Q: What is the target, and how does the starting design sit on it?

A: The target is bacterial archease, and the binder is a 91-residue minibinder. The structures and outcomes described here come from a prediction model, not from measurement, and real binding may differ.

Target: MCGVGIRVHSWIAFVNKNSRKFVVVEHTADIGLTAYGKTLNELFENSAYGMFSQITDIEKVKPKDKVEVQVEGYDKESLLVNWLNELIYFLTTKKMLFSQFKIKKIRDNSLSAEIRGQKIDCKKHLCHLEIKAATYHNLKISKTKEGYQTTIIFDV

Starting design: MSFYELLKKSDNPNAQIAADLYAEYKKSGGDSEAVFEIVEENYLDNYKAIQNAAIAEYKKYQHEISREDSRLANRFFAALSQVPHYAKEKQ

Here is the predicted structure of the unmutated complex.
């Protein structure tokens, strides 16, 4: 559960090379992250990137294969949870890891996206964490002058 | 208080249906397929409303249920979101 960038205690900040910032947050026996984005699109993209950065060494996941997804929700929070759980579905059922996440469009309660990754290669990919679901625990998407942020707790 | 009891106490009929589905999910040890079968036979047109009603009760009362129930509830919500994939694979 440890990453890089923050040097003390039980929580760690991750800095990815393609996107804004997320911070890993420990919550009792579960793991979480705080994701940031200047736009809602970026918030969703960075949440996905942060989630897969916890699952595996995402820099070893080549963006070879494209998958198109469409996801619906009832509000921004449920849309985010359904987005992340859709990605977990592809990992668990299709055995794919992803490293690029492009939201094409978000309208209040739905999104379309293009994600890129590859089939798991057991010789190259180590999955350090099994995430069972993204959760609604204290979930709120906040908007500030600097953009959007949210903290997502995952069931592991 | 258990999440099942919260759902059963709700005035929303869809939350009461969610309680029955949640009970089956829990009884099966978290087997999504048990839930998919019931939804496919009985609630294919309504499972999104059922899920939304259950999430609304969860958001409102999440701090009053055990951590174990909270974990299982969120897995249950995720399973309901996969109904379209299950229906598609049965073709």
């Amino acid at each position: 559960m440890c990453g890089v960038g923050i040097r003390v205690h039980s929580w760690i900040a991750f800095v990815n090379k393609n996107s804004r910032k997320f911070v890993v947050v420990e919550h009792t026996a579960d793991i979480g992250l705080t994701a940031y984005g200047k736009t809602l699109n970026e918030l969703f993209e960075n949440s996905a990137y942060g989630m897969f950065s916890q699952i595996t060494d995402i820099e070893k996941v080549k963006p070879k294969d494209k998958v198109e997804v469409q996801v619906e929700g009832y509000d921004k929070e449920s849309l985010l949870v359904n987005w992340l759980n859709e990605l977990i579905y592809f990992l668990t059922t299709k055995k794919m890891l992803f490293s690029q996440f492009k939201i094409k469009k978000i309208r209040d309660n739905s999104l379309s996206a293009e994600i890129r990754g590859q089939k798991i290669d057991c010789k190259k990919h180590l999955c350090h964490l099994e995430i069972k679901a993204a959760t609604y625990h204290n979930l709120k998407i906040s908007k500030t002058k600097e953009g959007y942020q949210t903290t997502i707790i995952f069931d592991v | 208080m258990s999440f099942y009891e919260l759902l059963k106490k709700s005035d929303n009929p869809n939350a009461q249906i969610a309680a029955d589905l949640y009970a089956e999910y829990k009884k099966s040890g978290g087997d999504s397929e048990a839930v998919f079968e019931i939804v496919e036979e009985n609630y294919l047109d309504n499972y999104k409303a059922i899920q939304n009603a259950a999430i609304a009760e969860y958001k409102k009362y999440q701090h009053e249920i055990s951590r174990e129930d909270s974990r299982l509830a969120n897995r249950f919500f995720a399973a309901l979101s996969q109904v379209p994939h299950y229906a598609k694979e049965k073709q």

The binder's fourth helix lies along the target's Tyr74 and its loop from Tyr136 to Asn138. The fifth helix meets the same loop, pairs arginines with the target's Asp30 and Asp155, and reaches the target helix bearing Asn82, Glu86 and Tyr89.

Q: The binder's Asn74 rests against the target's Thr135 and hydrogen-bonds to the backbone of Tyr136. What does N74Q do?

A: The mutant is predicted to bind much more weakly. Glutamine keeps both contacts and also presses on Tyr136, while the binder's Tyr58 gains a hydrogen bond to the target's His137. These contacts don't explain the drop, though the longer side chain may fit poorly so near the target's backbone.

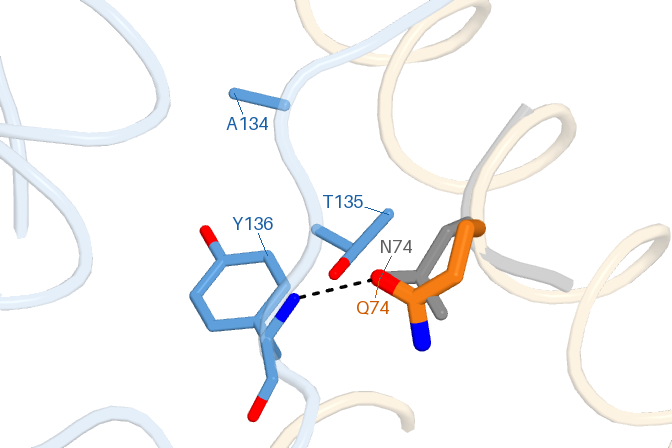
N74Q near the target's Ala134, Thr135 and Tyr136, with the old side chain gray, the new one orange and target residues blue. In every panel, a dashed line is a polar contact in that particular model; the text goes by what most predictions agree on, which may be fewer bonds.

Q: What about F77I, where the binder's Phe77 lies against the target's Tyr136?

A: It is predicted to weaken binding. Isoleucine still touches Tyr136, but a branched aliphatic group probably matches the tyrosine less well than a broad aromatic ring does.

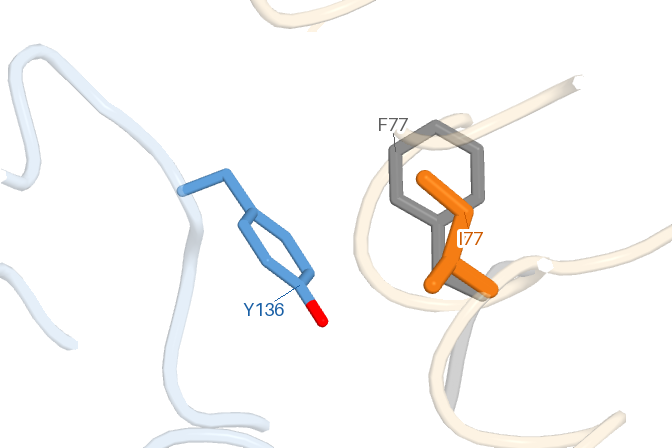
F77I beside the target's Tyr136.

Q: The binder's Ile55 also touches that tyrosine. How does I55D fare?

A: The predicted effect is negative. Aspartate contacts the target's Tyr74 and hydrogen-bonds to Tyr136. Other contacts rearrange, and the losses include the salt bridge from the binder's Arg67 to the target's Asp30. Placing a charge between two aromatic rings likely costs more than the new bond repays.

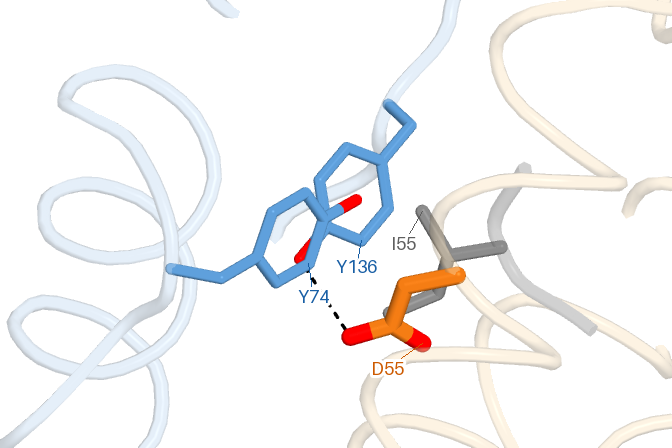
I55D with the target's Tyr74 and Tyr136.

Q: The binder's His85 sits against the target's Glu86 and Tyr89, hydrogen-bonding to the glutamate. What happens with H85F?

A: This mutant is predicted to bind far more weakly, despite new contacts elsewhere. Phenylalanine touches both residues but cannot make the hydrogen bond, which probably leaves the carboxylate facing a nonpolar ring without a partner.

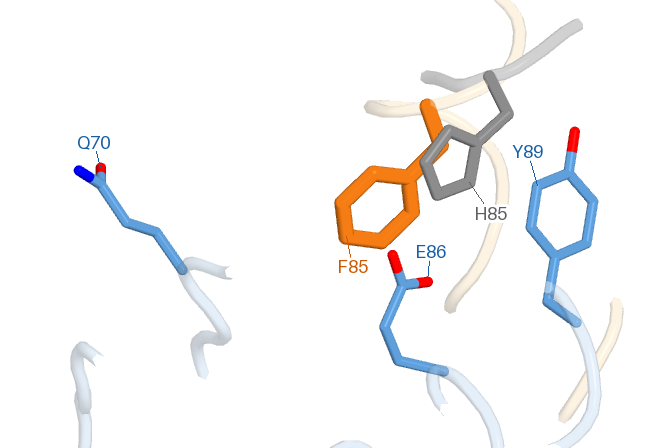
H85F near the target's Glu86 and Tyr89.

Q: And Q62Y? The binder's Gln62 hydrogen-bonds to the target's His137 and the backbone of Asn138.

A: Predicted binding is about the same. Tyrosine lies against both and hydrogen-bonds to Asn138, while the binder's His63 loses its own bond to that residue. The gains and losses may cancel.

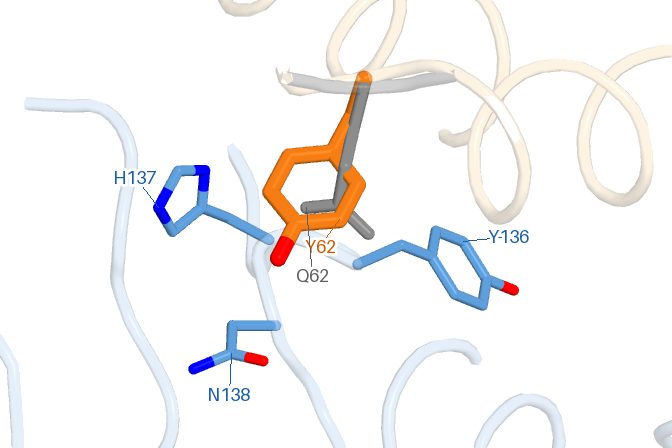
Q62Y alongside the target's Tyr136, His137 and Asn138.

Q: The binder's Glu89 only grazes the target's Tyr89. What comes of E89D?

A: The predicted effect is neutral. Aspartate keeps the charge and is just as marginal a contact, so little seems to depend on its length.

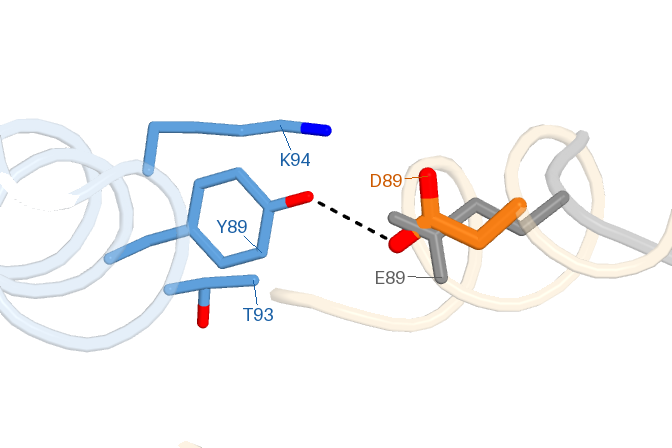
E89D near the target's Tyr89, Thr93 and Lys94.

Q: The binder's Lys59 forms a salt bridge with the target's Asp75 and leans on Tyr136. What does K59R do?

A: It is predicted to strengthen binding. Arginine keeps both contacts and adds packing and a salt bridge with the target's Glu77, probably because its broad guanidinium group can serve two carboxylates. The K59R mutant becomes the parent sequence.

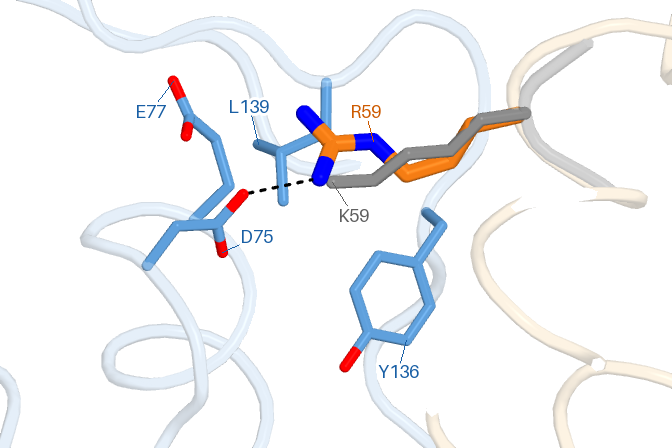
K59R with the target's Asp75, Glu77 and Tyr136.

Q: What about S2T, at a binder loop residue with no lasting target contact?

A: Predicted binding is essentially unchanged. Threonine also stays clear of the target, which likely explains the indifference.

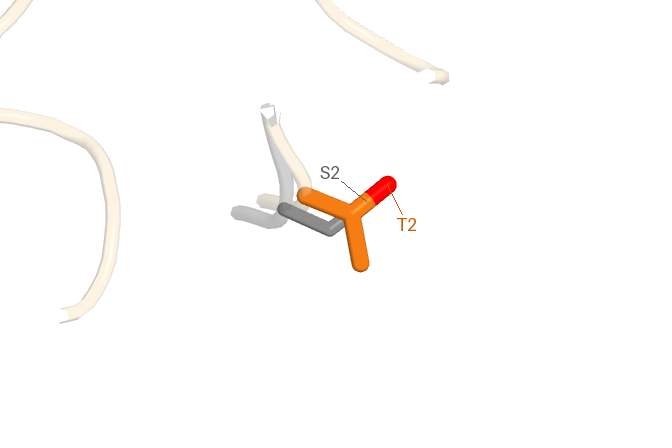
S2T, with no target residue close enough to be drawn.

Q: The binder's Lys48 makes a salt bridge with the target's Glu72, and touches Tyr74 with a backbone hydrogen bond. How does K48W fare?

A: The mutant is predicted to bind about as tightly as the parent sequence. Tryptophan gives up both polar interactions but lies against the same two residues, so its larger surface may compensate.

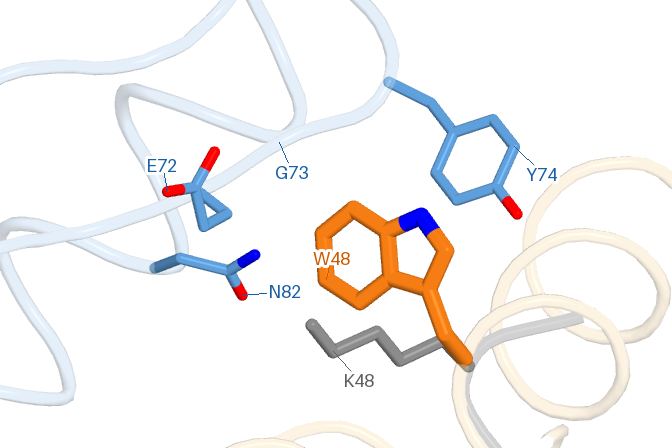
K48W beside the target's Glu72 and Tyr74.

Q: In the current parent sequence, the binder's Glu89 hydrogen-bonds to the target's Tyr89. What happens with E89A?

A: No real change in binding is predicted. Alanine makes no steady contact, which suggests, as aspartate did, that this position contributes little.

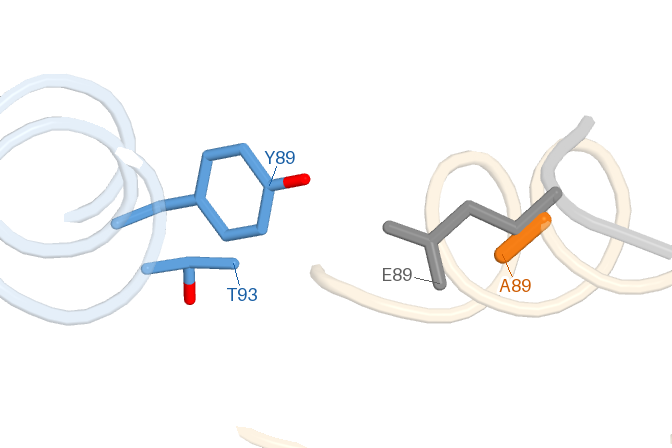
E89A near the target's Tyr89 and Thr93.

Q: The binder's Arg75 touches the target's Lys132, a like charge, and forms a salt bridge with Asp155. What does R75W do?

A: The mutant is predicted to bind more weakly. Tryptophan touches both and hydrogen-bonds to Asp155, but the salt bridge is gone. That charge pair seems to be worth more than relief from the nearby lysine.

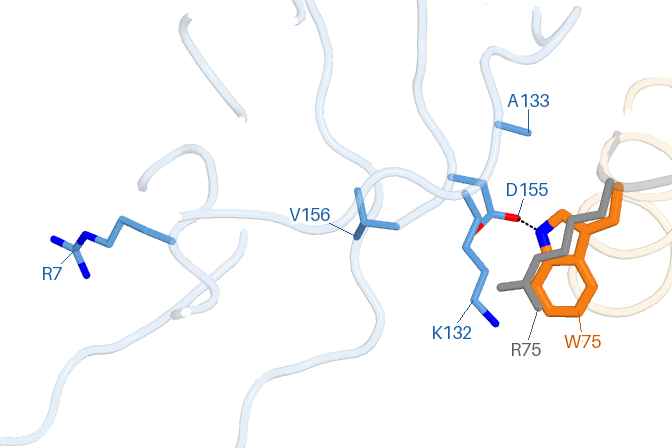
R75W among the target's Arg7, Lys132 and Asp155.

Q: The binder's Ala56 has no consistent contact with the target. What comes of A56I?

A: The predicted effect is positive. Isoleucine reaches the target's Tyr74, and the binder's Ile55 and Arg59 now engage it too, while Lys48 and Gln51 let go of it. The binder's Glu89 also gains a salt bridge with the target's Lys94. Better nonpolar cover for Tyr74 is the likely benefit. A56I joins K59R in the parent sequence.

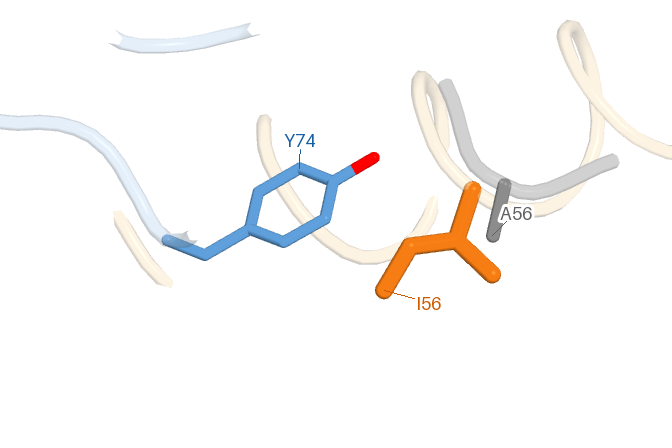
A56I beside the target's Tyr74.

Q: The binder's Ile55 now touches the target's Tyr74 and Tyr136. What about I55V?

A: Predicted binding holds steady. Valine keeps both contacts. Taken with the aspartate result, this suggests that nonpolar character matters more here than exact size.

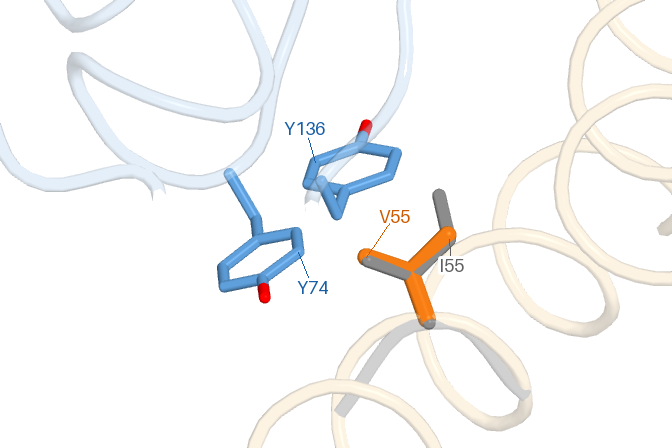
I55V with the target's Tyr74 and Tyr136.

Q: The binder's Arg71 forms salt bridges with the target's Asp30 and Asp155 and hydrogen-bonds to the backbone of Val156. How does R71G fare?

A: The predicted effect is neutral. Glycine only brushes Asp155, while the binder's Gln62 picks up packing and a hydrogen bond with the target's His137. The contacts don't fully explain this tolerance, though salt bridges exposed to water often contribute little.

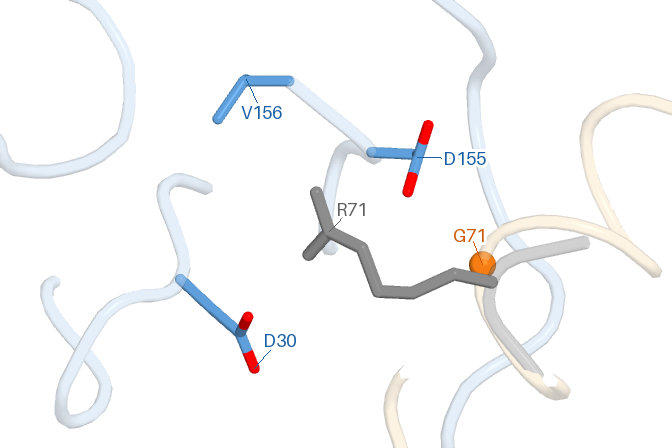
R71G near the target's Asp30, Asp155 and Val156.

Q: And R67M? The binder's Arg67 now rests on the target's Thr28 and hydrogen-bonds to it.

A: This mutant is predicted to bind much like the parent sequence. Methionine holds no stable contact, so the link to Thr28 appears dispensable.

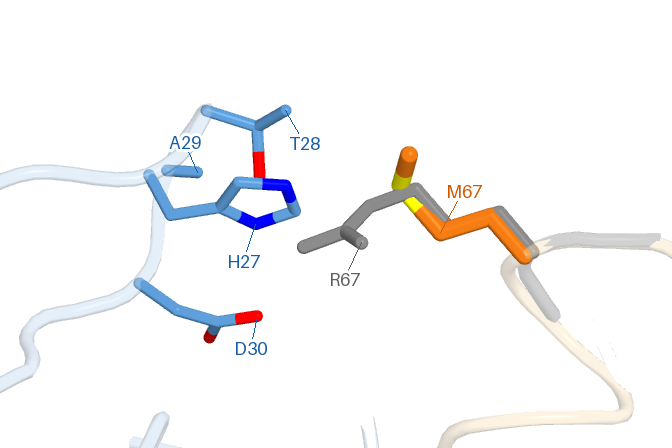
R67M near the target's Thr28, Ala29 and Asp30.

Q: The binder's Lys48 now has only its salt bridge with the target's Glu72. What does K48R do?

A: It is predicted to leave binding about where it was. Arginine keeps the bridge and adds packing against Glu72. Since tryptophan was also tolerated, the position seems permissive.

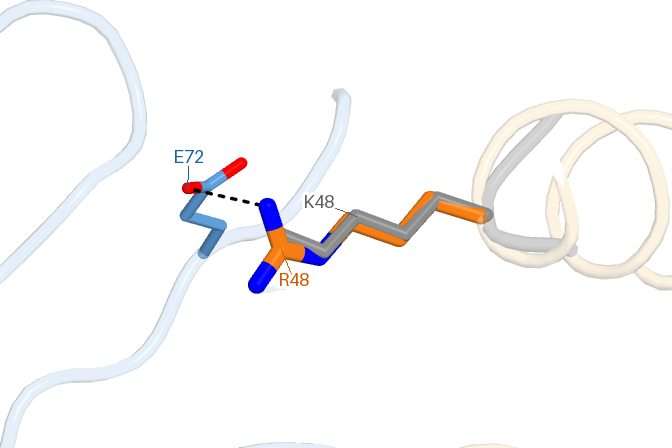
K48R beside the target's Glu72.

Q: Which design comes out best?

A: The one carrying K59R and A56I, which is predicted to bind more tightly than the starting design, with a confidently modelled interface.

Final design: MSFYELLKKSDNPNAQIAADLYAEYKKSGGDSEAVFEIVEENYLDNYKAIQNAAIIEYRKYQHEISREDSRLANRFFAALSQVPHYAKEKQ

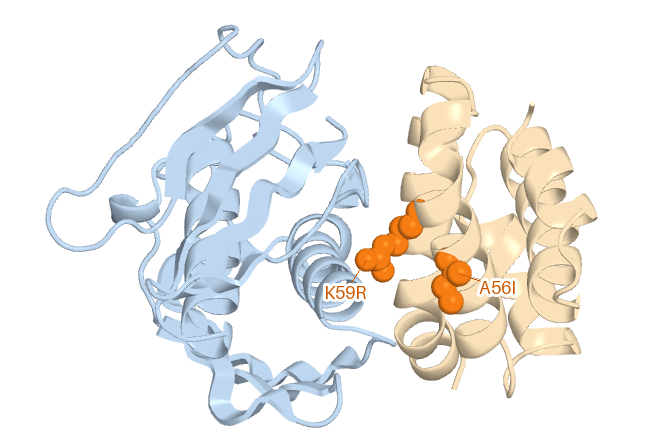
The whole final complex, with the target pale blue, the binder pale orange and the side chains that differ from the start as orange spheres.

Q: What does this target want from a binder?

A: The predictions favor nonpolar cover for the target's Tyr74 and Tyr136: isoleucine or valine at binder position 55, isoleucine at 56 and an aromatic ring at 77. They favor arginine at 59, facing the target's Asp75 and Glu77, and at 75, facing Asp155. They also favor keeping two polar binder residues, the compact Asn74 against the backbone of the target's Tyr136, and His85 as a hydrogen-bond partner for its Glu86.

Binder positions 2, 48, 62, 67, 71 and 89 tolerate the individual edits tried, so even a salt bridge need not be essential. The predictions argue most strongly against lengthening position 74 to glutamine or putting a nonpolar ring at 85. They also discourage an acid at 55, isoleucine in place of the ring at 77, and trading the charge at 75 for aromatic bulk.